# Reading a Helical Binder Against a DUF523 Domain, Edit by Edit

Our target is a bacterial DUF523 domain-containing protein; DUF stands for "domain of unknown function". The binder is a 90-residue minibinder made of helices. Everything said here about structure or outcome comes from model predictions; nothing has been measured at the bench.

Target sequence: MLLGVESEARERETVLVSACLLGRPCRYDGRSRPDEPLARALEAEGVAVLGFCPEEEGGLPTPRPPASLTGEGAAAVLDGHGRVLTDGGADVTAAFVAGAEAALAACRAHLVRRAFLKERSPSCGVETTHVAGARVEGRGVTTELLARAGLCVEGVEGGSEGD

Starting binder sequence: NEEIRRFTFYNLLILALAELYDSGSEEAYDELLKVIPKALKDENYRELFRNMMKNKARKYPKLVDVIREAYERETDPKVKEALKEILEAQ

## The site and the starting binder

The site has two parts. One is a target helix rich in small residues: T93, A94, A95, V97, A98, E101, A102 and A105. The other is a short stretch where a helix end runs into a loop: E56, E57, G58, then G59, L60 and P61. So the binder meets a shallow, mostly nonpolar surface beside a strip with acidic side chains and exposed backbone.

In the starting model, binder helix 1 lies along the alanine-rich helix. I4 contacts T93, A94 and V97; F7 contacts A94 and A98; T8 contacts V97 and A98; L12 reaches E101. Binder helix 3 covers the other part. N51 and N55 hydrogen-bond through their side chains to the backbone of G59 and E56, M52 sits against G58, and L48 bridges G59 and A95. Y45, in the loop before helix 3, rests on A94.

This binder is our first parent. Each mutant is compared with the current parent, and replaces it only if the calculation prefers it.

## T8V/Y10L

The first mutant makes two edits in helix 1, T8V and Y10L. It outperforms the parent in silico, so both edits are carried forward.

T8 already touches V97 and A98. V8 keeps those contacts and adds E101, while nearby L12 gains A102. Position 10 has no steady target contact before or after. A plausible reading is that valine, lacking threonine's hydroxyl, suits this nonpolar patch better, but the pair was tested together and Y10L may contribute.

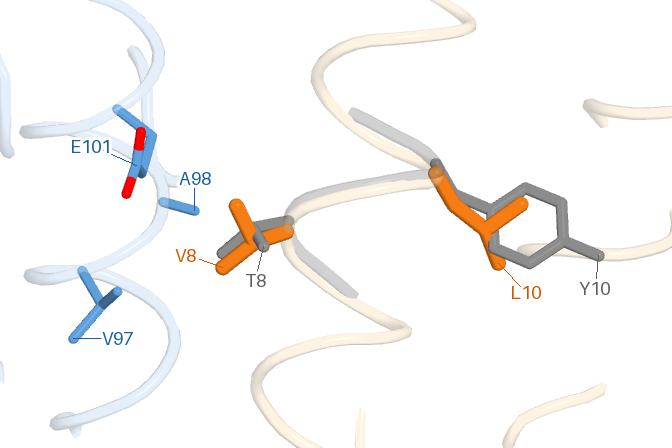
Close-up of T8V and Y10L, with the old side chains in gray, the new ones in orange, and target residues V97, A98 and E101 in blue. Each close-up shows one of several predicted models, with close polar atoms joined by dashes; only those that persist from model to model count as bonds in the text.

## K56Q/E81K

Next come K56Q in helix 3 and E81K in helix 5. This mutant is favored by the calculation and becomes the new parent.

K56 makes no steady contact with the target; Q56 hydrogen-bonds to target E57. N11, over on helix 1, now bonds through its side chain to the backbone of E57 and touches A98. Residue 81 stays clear of the target in both models. The new polar contacts probably help, though E81K cannot be ruled out as a contributor.

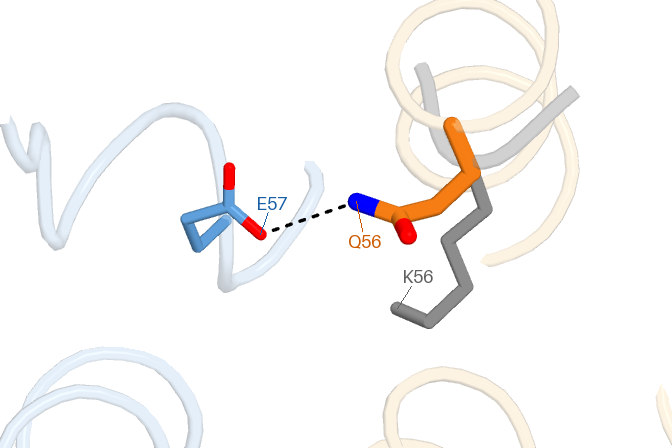
Close-up of K56Q beside target residue E57.

## M52F/Q56H

Now two edits on helix 3: M52F and Q56H. The calculation strongly disfavors the mutant, and the parent stays.

The edited positions themselves look almost unchanged. F52, like M52, only grazes E57 and G59, and H56 keeps the hydrogen bond to E57. The losses are next door: N11 gives up both its bond to the E57 backbone and its contact with A98, and L48 leaves G59. Perhaps the bulkier ring at 52 disturbs the fit, but the contacts do not say which edit is responsible.

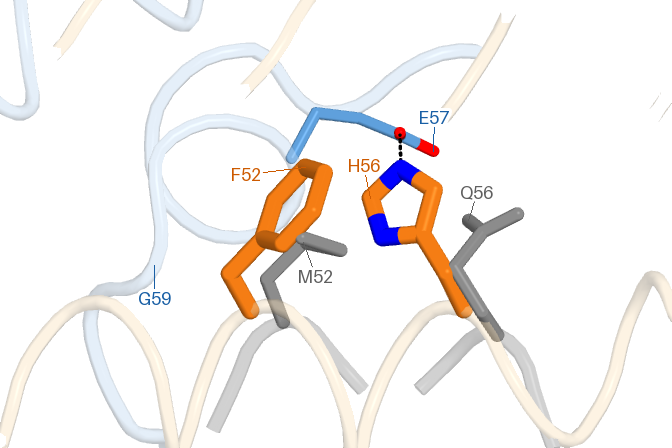
Close-up of M52F and Q56H with target residues E57 and G59.

## I4A/F7Y

Back on helix 1, we try I4A with F7Y. This one comes out level with the parent, so neither edit is kept.

I4 covers T93 and A94; A4 has only a light touch on A94. Y7 keeps the aromatic contact with A94 and A98 and adds a side-chain hydrogen bond to the backbone of G58. Binder K59 also forms a salt bridge with E57. One inference is that lost nonpolar contact at 4 offsets gained polar contact at 7, but the pair alone cannot prove it.

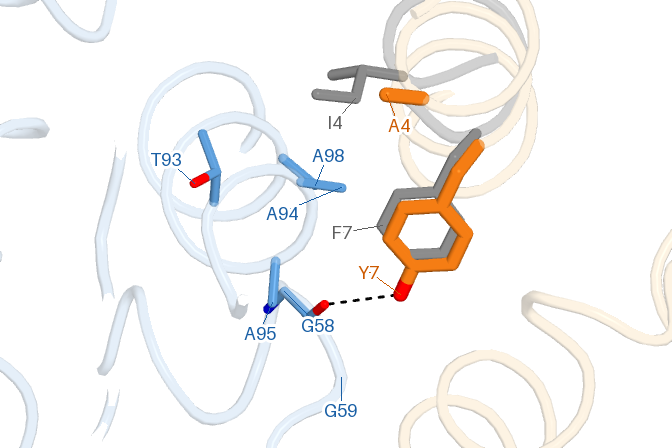
Close-up of I4A and F7Y with target residues G58, G59, T93, A94, A95 and A98.

## Y45Q/L48N

Here both edits put polar side chains where the two parts of the site meet: Y45Q and L48N. The mutant underperforms in silico, and the parent is retained.

Y45 rests on A94, and Q45 makes only marginal contact there. L48 sits firmly against G59 and A95; N48 brushes G58, G59, L60 and A95 without settling on any. N51 picks up P61. The likely cost is trading nonpolar surface for polar groups beside alanines.

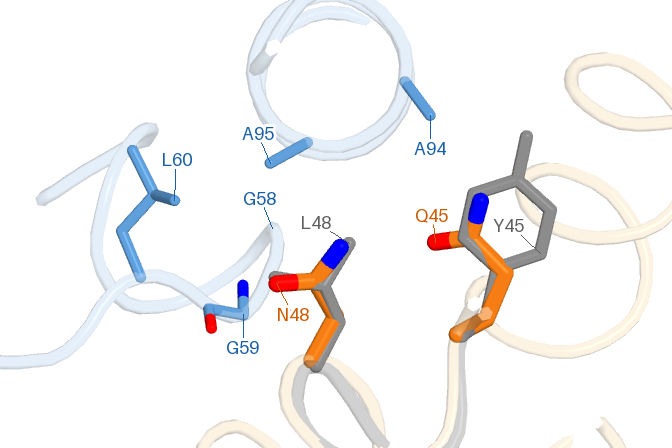
Close-up of Y45Q and L48N with target residues G58, G59, L60, A94 and A95.

## L15F/Y45L

What if the extra bulk goes further along helix 1? L15F is paired with Y45L in the loop, and the result is heavily disfavored by the calculation. The parent stands.

F15 does gain ground, turning L15's slight touches on E57 and A102 into real packing. But L45 loses the steady contact with A94 that Y45 had, N11 loses its bond to the E57 backbone, and L48 leaves A95. A new salt bridge from binder R58 to E56 does not rescue the prediction. Leucine may simply be too short to replace the tyrosine, though L15F could share the blame.

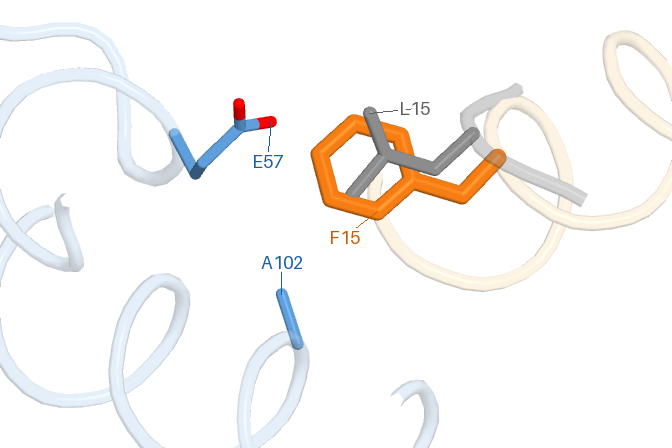
Close-up of L15F with target residues E57 and A102.

## F7P/V8I

Two neighbors in helix 1 change together: F7P and V8I. In silico the mutant falls far behind the parent, which remains in place.

I8 keeps all of V8's contacts: V97, A98 and E101. P7 has no steady contact, where F7 had A94 and A98. I4 also loses T93, and N11 loses its backbone bond to E57. New contacts from L15 to A102 and L48 to A94 do not compensate. Proline commonly disrupts helices, so F7P is the natural suspect, but V8I is not cleared by this test.

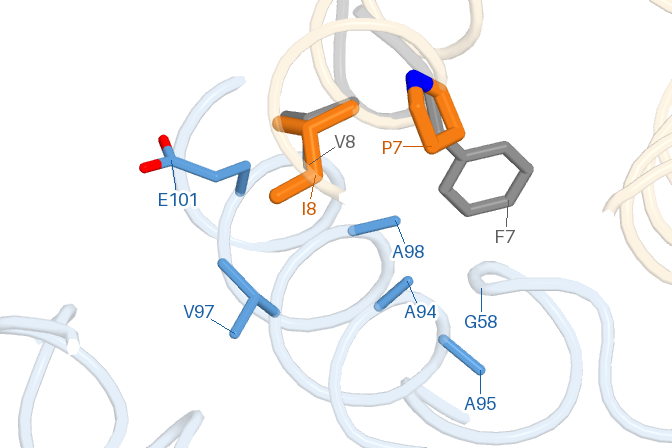
Close-up of F7P and V8I with target residues G58, A94, A95, V97, A98 and E101.

## I4W/L12W

This mutant places two tryptophans on helix 1, I4W and L12W. It drops far below the parent in the calculation, so I4 and L12 stay.

In the parent, I4 covers T93 and A94, and L12 covers E101 and A102. For the mutant, the model does not settle on a dependable placement, so there are no new contacts to interpret. Two large rings may be too much bulk for this close helix packing.

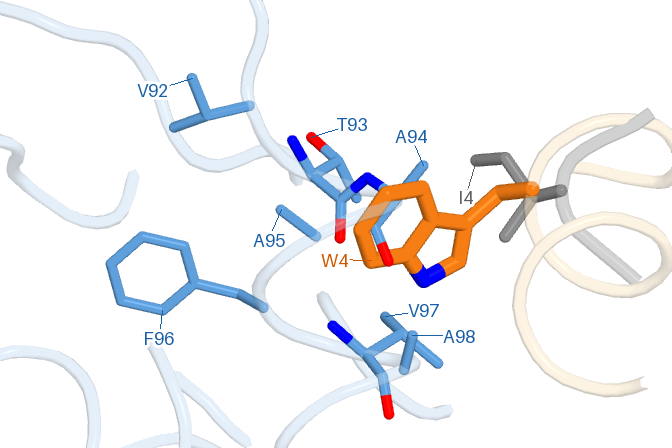
Close-up of I4W, with the mutant laid onto the earlier design's pose, and target residues V92, T93, A94, A95, F96, V97 and A98.

## Y45F/L48N

L48N returns, this time with Y45F. The mutant runs even with the parent, and the parent is kept.

F45 holds A94 just as Y45 does. N48 keeps G59 but gives up A95; N51 gains P61, and I4 loses T93. Compare this with Y45Q/L48N: the only difference is the residue at 45, and phenylalanine fares better there than glutamine. That points to the aromatic ring, rather than the tyrosine hydroxyl, as the useful feature.

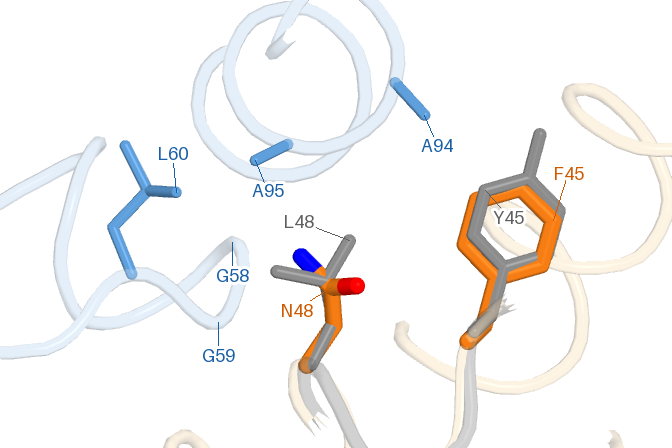
Close-up of Y45F and L48N with target residues G58, G59, L60, A94 and A95.

## F7L/L12F

Now the aromatic residue effectively moves along helix 1: F7L with L12F. The calculation disfavors this by a wide margin, and the parent survives.

L7 keeps A98 but loses A94. F12 trades E101 for A105 while holding A102. Elsewhere, I4 loses T93, V8 loses V97 and N11 loses its backbone bond to E57, outweighing gains by M52 at G58 and K59 at E57. The helix probably fits less well with its bulk redistributed, but the two edits cannot be separated.

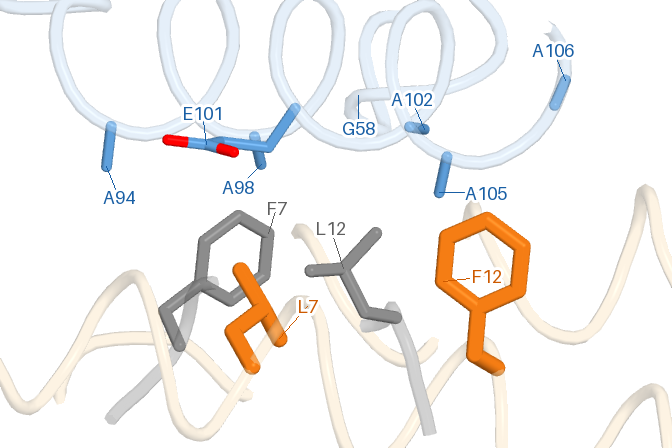
Close-up of F7L and L12F with target residues G58, A94, A98, E101, A102, A105 and A106.

## F7Y/L63F

F7Y comes back, now with L63F in helix 4. The mutant outperforms the parent in silico, so Y7 and F63 both carry forward.

Y7 again keeps A94 and A98 and hydrogen-bonds through its side chain to the backbone of G58. N51 adds P61. There are losses too: L48 leaves G59, and Q56 no longer bonds to E57. Residue 63 has no steady target contact in either model. Tyrosine's added polar group plausibly helps, but L63F could also matter in ways the contacts do not show.

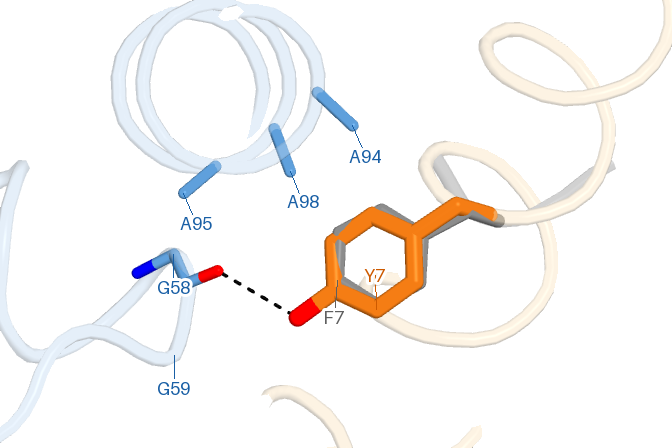
Close-up of F7Y with target residues G58, G59, A94, A95 and A98.

## N11W/R58H

With Y7 in the parent, we test N11W on helix 1 and R58H on helix 3. The mutant is strongly disfavored by the calculation, and the parent holds.

N11 bonds to the E57 backbone and touches A98; W11 manages only a faint contact with E57. Y7 loses its bond to G58 and N51 loses P61, although L48 regains G59. Residue 58 has no steady target contact before or after. Tryptophan's size may be the problem at 11, with R58H an unresolved partner.

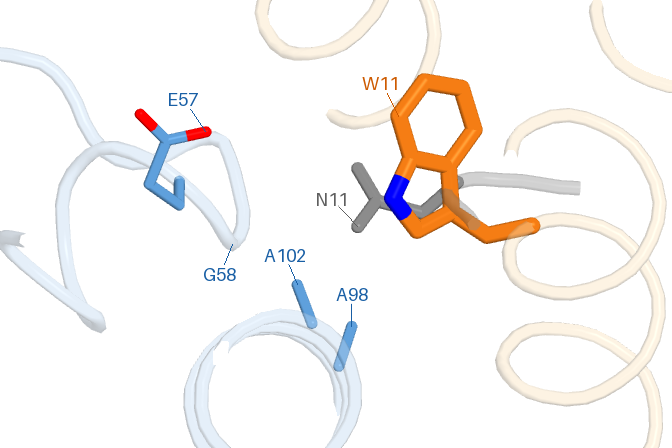
Close-up of N11W with target residues E57, G58, A98 and A102.

## E47R/L48A

Two adjacent helix 3 residues change next: E47R and L48A. The mutant underperforms in silico, and the parent stays.

A48 touches G59 instead of A95. R47, like E47, makes no steady contact. Two polar links appear, Q56 to E57 and a salt bridge from R58 to E56, yet the prediction still falls. Lost nonpolar surface at 48 is one possible reason, but the contacts do not fully explain the result.

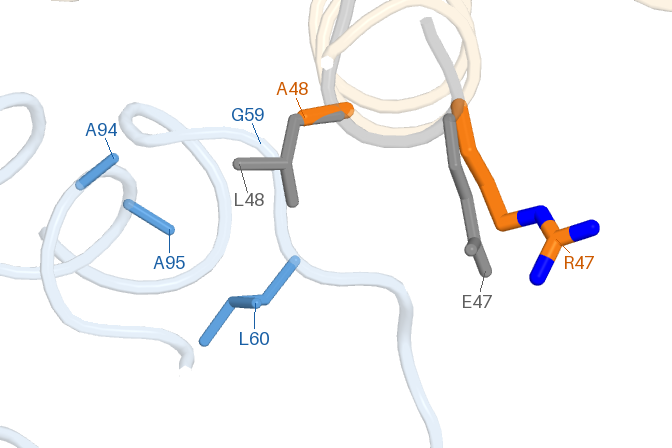
Close-up of E47R and L48A with target residues G59, L60, A94 and A95.

## N51A/N55I

This mutant removes both helix 3 asparagines: N51A and N55I. It is placed far below the parent by the calculation, so both asparagines remain.

N51 bonds to the backbone of G59 and touches G59 and P61; N55 bonds to the backbone of E56. Neither alanine nor isoleucine has a side chain that can make such bonds. The mutant's placement is too uncertain to read its contacts, but the missing hydrogen bonds are a reasonable explanation.

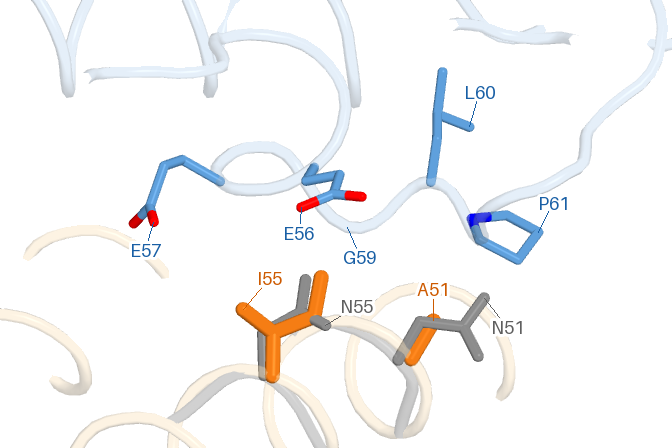
Close-up of N51A and N55I, with the mutant laid onto the earlier design's pose, and target residues E56, E57, G59, L60 and P61.

## N11S/L48F

Last, N11S is paired with L48F. The calculation sees no real difference from the parent, and neither edit is adopted.

S11 loses the bond to the E57 backbone and just grazes A98. F48 spreads widely, over G59, L60, V92, A94 and A95, where L48 had only A95. The broader nonpolar contact may offset the loss at 11, though the pair does not isolate either effect.

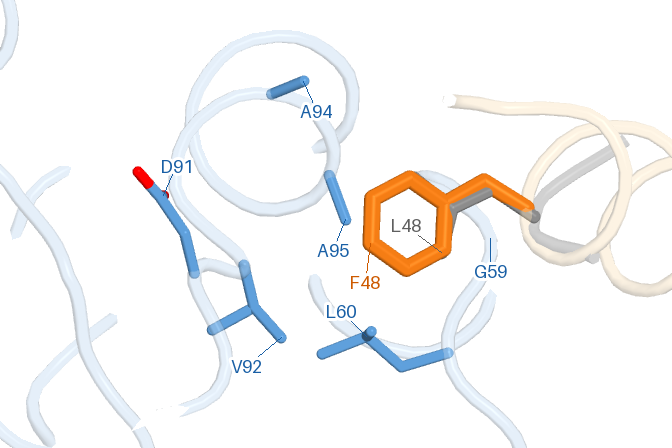
Close-up of L48F with target residues G59, L60, D91, V92, A94 and A95.

## The final binder

The overall best is the F7Y/L63F mutant, which also carries T8V, Y10L, K56Q and E81K. The calculation favors it strongly over the starting binder, and its interface is modelled with confidence.

Final binder sequence: NEEIRRYVFLNLLILALAELYDSGSEEAYDELLKVIPKALKDENYRELFRNMMKNQARKYPKFVDVIREAYERETDPKVKKALKEILEAQ

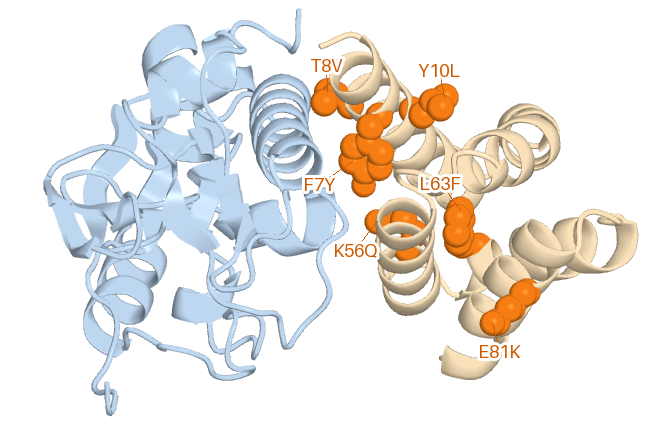
The whole final complex, with the target in pale blue, the binder in pale orange, and side chains that differ from the start shown as orange spheres.

## What this target wants from a binder

The predictions favor a helix that lies close against the alanine-rich surface, with medium-sized nonpolar residues at 4, 8 and 12. Tryptophan at 4 and 12 together does badly; alanine at 4 is tolerated alongside F7Y. At 7, an aromatic residue looks best, and tyrosine can add a bond to the G58 backbone. Leucine and proline there both appear in poor mutants, each with a partner edit.

Position 45 also favors an aromatic ring, on the clearest comparison we have. Position 48 accepts leucine, and phenylalanine or asparagine in some pairings; alanine appears only in a weaker mutant.

Along the E56 to G59 strip, keep side chains that can hydrogen-bond to exposed backbone. N51 and N55 are the best supported, though only tested together. N11 makes a similar bond, but serine is tolerated there alongside L48F, while tryptophan appears in a much poorer mutant. Glutamine at 56 arrives with a favored pair, yet its bond to E57 is absent from the final model, so it looks helpful rather than essential.

Above all, avoid judging an edit by its own contacts alone: several mutants gain a contact locally and still lose in the prediction as neighboring contacts slip away.